Side-chain substitutions in a minibinder against an HNH domain-containing protein

The starting design was a helical minibinder of 65 residues, modelled with its second and third helices against a mostly helical site on an HNH domain-containing protein from Arcobacteraceae. All structures and outcomes here were computed, without experimental confirmation.

Target sequence: MLNFFKDIFNNKDKLDEKALKNLGAFIGLVDVHLKREHPYIKFDCSACKDIDKTEDIKLIKSMIIEESIKQFVNFEYIKTTQKEVKKEILWSDYAVNSLPSQKRPIDFLRRKEIVFLRDKQICNRCGNKIEKLNQAYISFIKDVEFGGGYNVENLALICVDCNQVLSNKDKAYKDILLPLRDKLYELLG

Starting design: PSMANLSLLEALTRRMQAKADAGDEDAKLAVKYFTEFLKQQDLSDEDDVQNSIKIAQKFLRILEQ

Predicted complex (target, then binder):
């Protein structure tokens, strides 16, 4: 991380050595935050472009944040069928209500609760720990519009940030509203 | 730079060192950054010290979760 910035700034008037160490500490802070909060994604700040076009440290820090967001959004999520649950916890109309339907079944919240516990409150896309059920979302392995059902093996737990990414696939990363972006900018302030 | 702020940064670094001594690899990295900064403390301006304190406090918030 720090060596990356030495290479870039050695070809320009160098930043003050203390400012460079402060920038390195900030990069470490962002890296630790991302690694702990989203451990399934390997972030690479060395892919940040245009960083050498400025010596404004605050602008450089914001560019690193936005590159991290770009990598979060562009991360290739490979959906896989999830583990089944024990049949003893299922109910009499579970199978009928698992059939594909354009409307969510009446028991969808119960299915979400099962998935929340099955997946140990961990987002399947980024690895984020989801603290509360109302902060959890469901991703379909096979989308309902393509014949996917509501059986729990077709349901994967995801966090709010991953739900925003998967729900806005046709938007540029800059236009997707992500709580993660706000959290990273709090590290800047 | 203020001696109070330098003392605060030193105290924050010692709290990170305790985490590093317990085996936290992220804390080891953090201690390295702030130890290097503090070696040059007599050449730092007040804004550099204050920015380092802010970053150190945020590191500790993460490390102590």

From helix 3, binder I55, K58, F59 and I62 covered a patch that included target A25, G28, L29, V32 and H33. From helix 2, binder Y33 rested on target G24 and A25, and binder E36 paired with target K21. Binder D24 and D26 formed salt bridges with target R36, while the loop holding binder L43 and S44 met target K18. This design was the first incumbent, the best so far, on which the next variant was built.

1. E36D with F59E was predicted to weaken binding. Binder E36 had paired with target K21, and binder F59 had covered target G28, L29 and V32. The variant had no reliable pose. A charge on that nonpolar patch was a plausible cause, although the shorter acid at position 36 may have contributed.

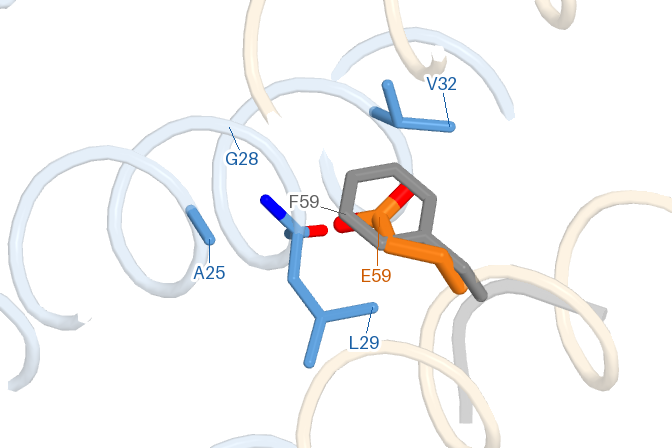
F59E overlaid on the earlier pose, with the old side chain gray, the new one orange, and target A25, G28, L29 and V32 blue. Throughout, dashed lines are the polar contacts of just the one model drawn; a bond that most other predictions lack is treated as absent in the text.

2. With F59V, the binder was expected to grip the target less well. It could not be placed with confidence. Valine kept the position nonpolar but was probably too small to span target G28, L29 and V32 as the ring had.

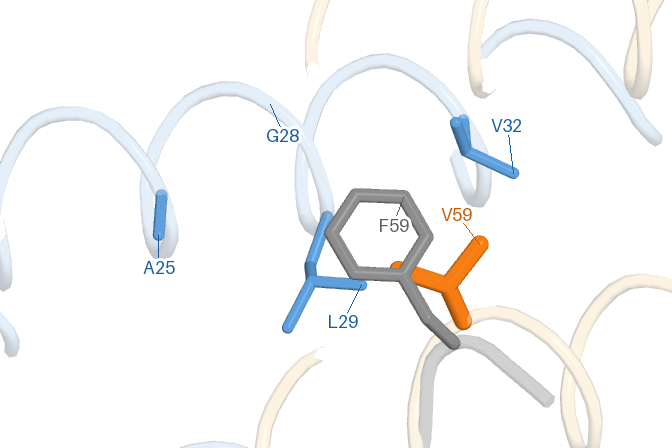
F59V beside target A25, G28, L29 and V32.

3. Together, S44V and L63W pushed predicted binding downward. Binder S44 had leaned on target K18, while binder L63, in helix 3, had only grazed target R36. Both substitutions added nonpolar bulk, but without a dependable pose the contacts could not explain the loss.

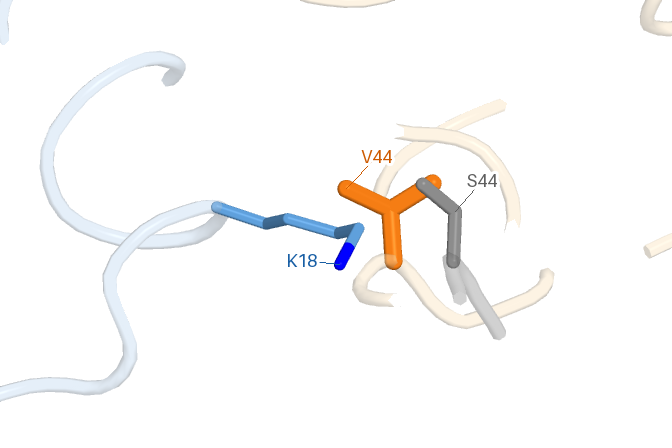
S44V overlaid on the earlier pose, near target K18.

4. Carrying Q40R and F59R, the binder was predicted to attach less firmly, and its placement was uncertain. Binder Q40, in helix 2, had skimmed target E17, K18 and K21. Arginine there may have repelled the lysines, while arginine at position 59 brought a charge to the nonpolar patch.

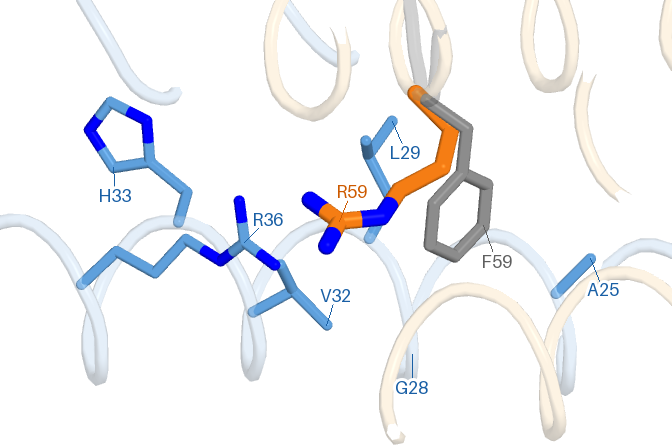
F59R overlaid on the earlier pose, near target G28, L29, V32 and R36.

5. Given R14Q and R61A, the variant was expected to surpass the incumbent in binding, and both substitutions were kept. Neither position, in binder helices 1 and 3 respectively, touched the target steadily before or after, and binder K58 lost a hydrogen bond to the backbone of target L187. The contacts did not explain the gain, though shedding positive charge may have suited a site rich in basic residues.

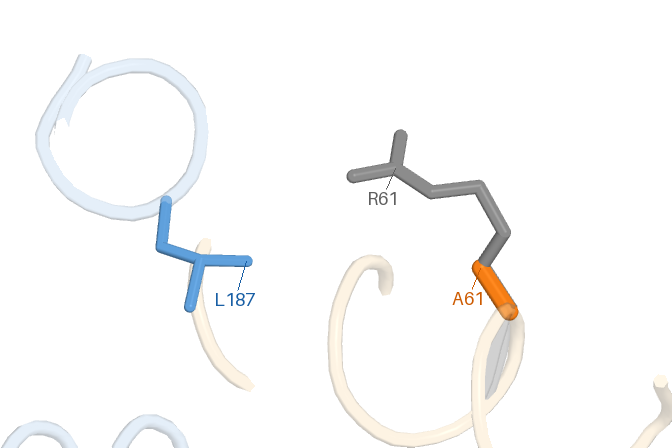
R61A shown with target L187.

6. D26W with L43Q was predicted to weaken binding greatly. Binder D26, in helix 2, had touched target V32 and formed salt bridges with target K35 and R36, whereas binder L43 had only brushed target K18. No trustworthy pose emerged. Losing the charge pairs was a likely cause, but neither substitution was tested alone.

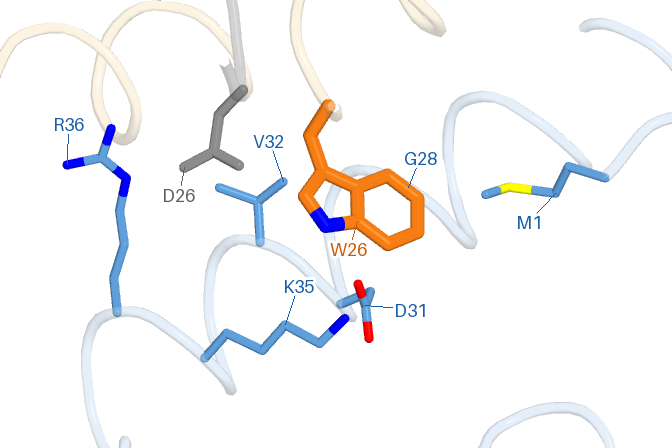
D26W near target D31, V32, K35 and R36.

7. With I62T, the modelled grip was far worse, and the pose was unresolved. Binder I62 had lain against target H33, with a backbone hydrogen bond to target R36. The smaller, more polar threonine probably offered too little surface to secure this end of helix 3.

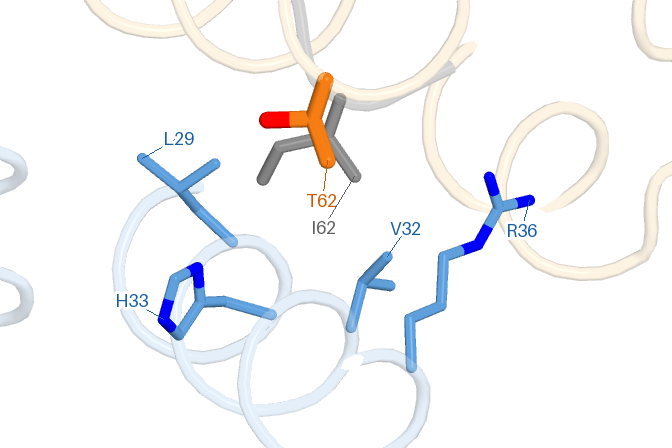
I62T overlaid on the earlier pose, beside target L29, V32, H33 and R36.

8. T13S and Y33F together pushed predicted binding sharply upward, giving a new incumbent. Binder position 13, in helix 1, had no steady target contact in either form. The pose shifted, and the ring at position 33 moved from target G24 and A25 to G28 and D31. Binder L29 gained contact with target V32 and K35, and binder F37 with target A25, while some contacts lapsed, including binder I55 with target L29. Fuller engagement of helix 2 may have helped, but this comparison could not separate the substitutions.

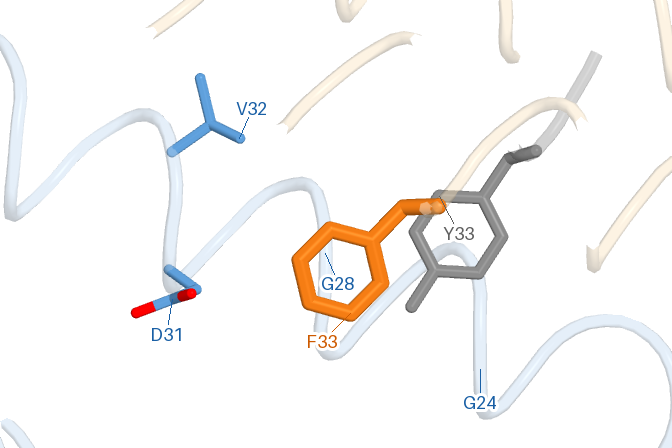
Y33F near target G24, G28, D31 and V32, with the old binder overlaid on the new pose.

9. Carrying I62M and Q65H, the binder was expected to attach much less firmly. Methionine kept the isoleucine's contacts with target L29, V32, H33 and R36 and also reached target L187. At the binder's terminus, histidine lost the glutamine's hydrogen bond to target E37. That loss, or methionine's greater flexibility, may have outweighed the added contact.

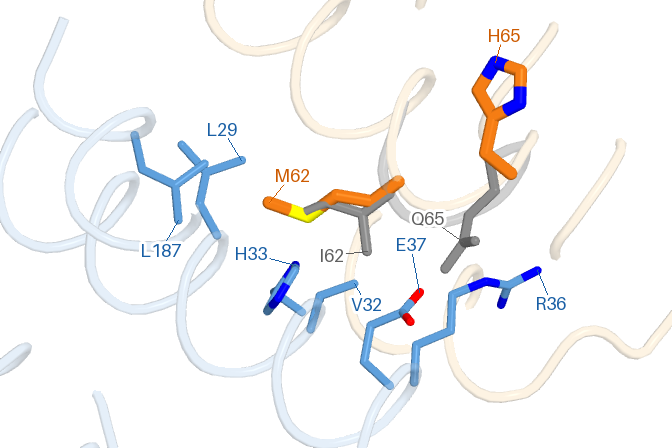
I62M and Q65H with target L29, V32, H33, R36, E37 and L187.

10. Given D24V and D45A, predicted binding fell far short of the incumbent's. Binder D24 had paired with target R36, and binder D45 had lightly touched target K18. Neither loop position retained steady contact, and binder L63 no longer rested on target R36. The broken salt bridge seemed the likelier cause.

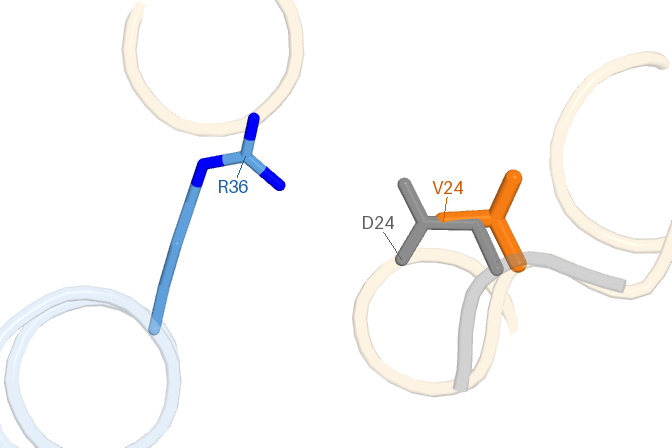
D24V shown with target R36.

11. D24N with F59S was predicted to weaken binding severely, and no reliable pose was found. Asparagine removed the charge that had paired with target R36, and serine removed the ring covering target G28, L29 and V32. Either loss could have been responsible.

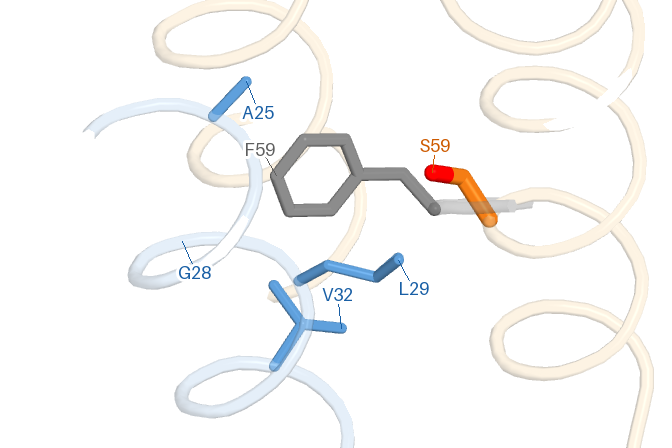
F59S beside target A25, G28, L29 and V32.

12. With D24E, the computed grip was far worse. Glutamate preserved the charge, yet the salt bridge to target R36 disappeared, as did the packing of binder L63 against that arginine. The loop apparently needed an acid with aspartate's shorter reach.

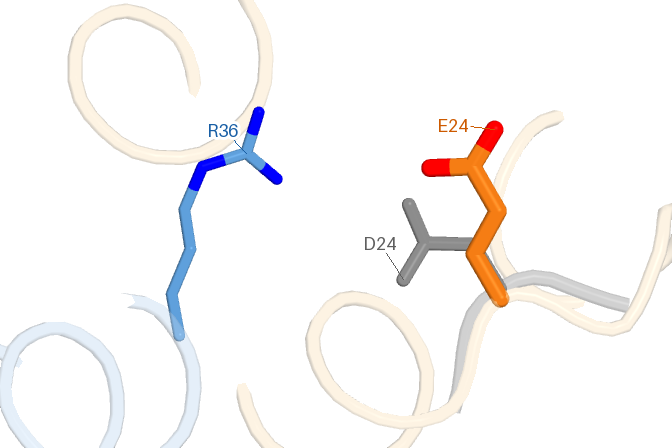
D24E shown with target R36.

13. D48F pushed predicted binding steeply downward. Binder D48, in helix 3, had formed a salt bridge with target K18. Phenylalanine still touched the lysine, but nonpolar contact seemed a poor replacement for the charge pair.

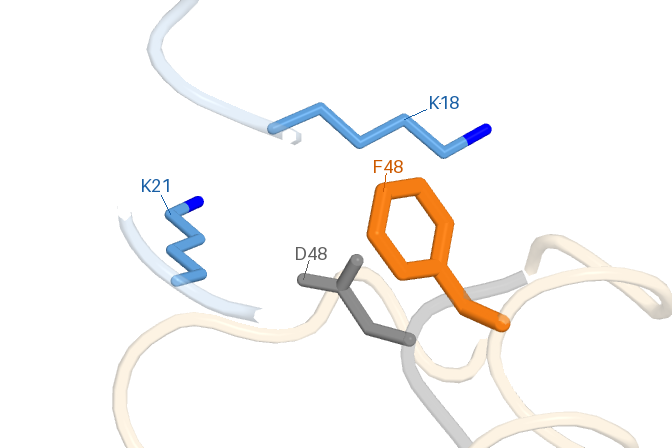
D48F near target K18 and K21.

14. Carrying F33M and Q65L, the binder was predicted to hold much less firmly. Methionine kept the ring's contact with target G28 but lost target D31, and leucine could not hydrogen-bond to target E37. Binder I62 also shifted its packing from target L29 to R36. The missing ring and the missing bond may both have mattered.

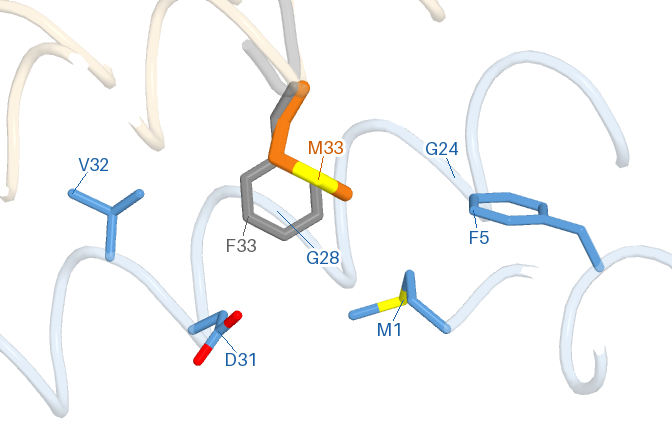
F33M near target G24, G28, D31 and V32.

15. Given F59Y, the variant was expected to bind far less well than the incumbent. Tyrosine still covered target G28, L29 and V32 and added a hydrogen bond to the backbone of target L29, but binder I62 lost contact with that leucine. Burying a hydroxyl probably cost more than the new bond repaid.

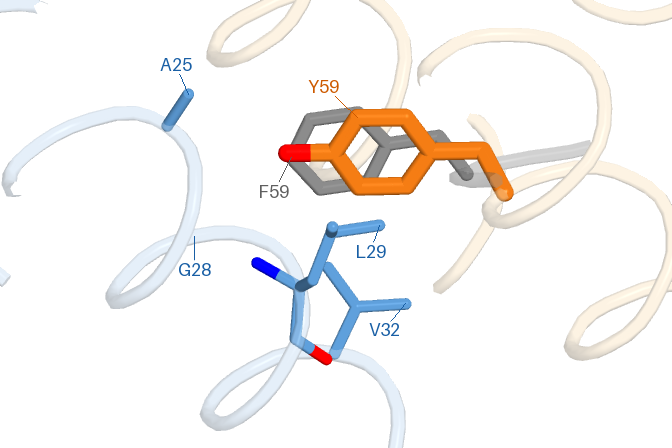
F59Y beside target A25, G28, L29 and V32.

16. The binder substitutions L29H and K58L were predicted to weaken binding greatly. Binder L29 had nestled against target V32 and K35, which histidine scarcely reached. Leucine at position 58 still met target L29 but lost the lysine's hydrogen bond to the backbone of target L187. Hydrogen bonds from binder N51 to target N22 and binder I62 to target R36 also vanished, suggesting that both helices had loosened.

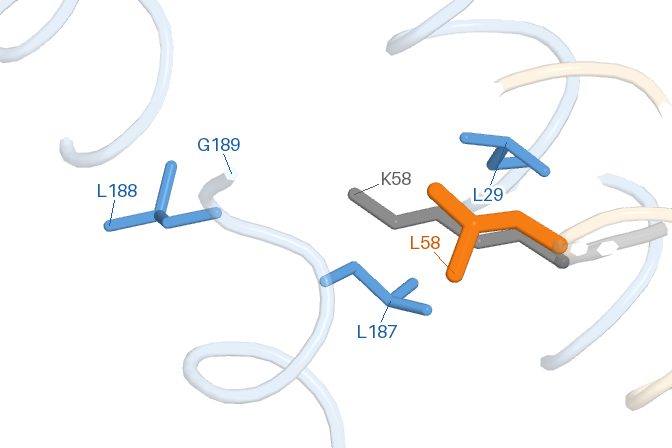
K58L near target L29, L187, L188 and G189.

17. With F33Y, the binder was predicted to grip better, and it became the incumbent. The restored tyrosine kept the contacts with target G28 and D31, added target V32, and hydrogen-bonded to target D31. Unlike the hydroxyl at position 59, this one had an acidic partner, which probably explained its benefit.

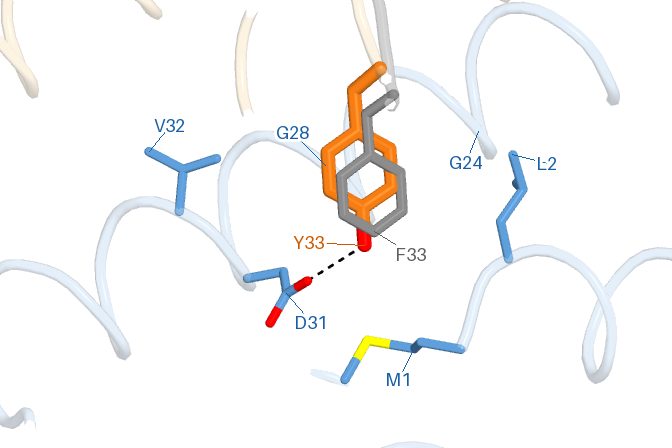
F33Y near target G24, G28, D31 and V32.

18. Q40D left predicted binding about where it was, and the incumbent stood. Aspartate stayed against target K21 but lacked the backbone hydrogen bond seen with binder Q40. Attraction between acid and lysine may have compensated, although no salt bridge appeared.

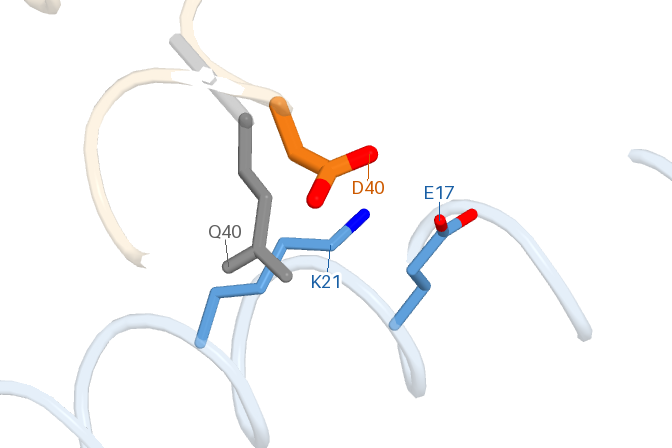
Q40D near target E17 and K21.

The best design was variant 17, which had a confidently modelled interface and far better predicted binding than the start.

Final design: PSMANLSLLEALSQRMQAKADAGDEDAKLAVKYFTEFLKQQDLSDEDDVQNSIKIAQKFLAILEQ

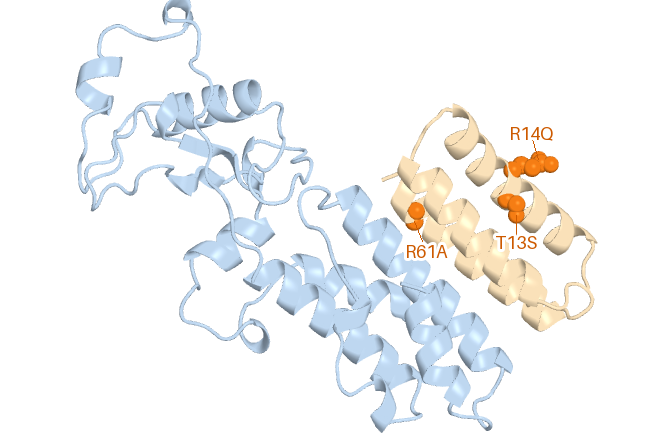
The final complex, with the target pale blue, the binder pale orange, and side chains that differ from the start as orange spheres.

This design carried only T13S, R14Q and R61A, none in steady contact with the target. Because position 33 had returned to tyrosine, T13S alone separated it from variant 5. The predicted gain between those designs therefore belonged to T13S, perhaps through a change in how the binder's helices settled together.

The predictions favored a nonpolar core over target A25, G28, L29 and V32, supplied by binder L29, A30, F37, I55, F59 and I62. Phenylalanine was preferred at position 59, isoleucine at 62, and tyrosine at 33 once it could reach target D31. Around the core, they favored aspartates at binder positions 24 and 26 for target R36 and at 48 for target K18, with hydrogen bonds from binder N51 to target N22 and binder K58 to the backbone of target L187. They disfavored small, polar or charged residues at position 59, a longer acid at 24, and trading the rim's salt bridges for nonpolar bulk.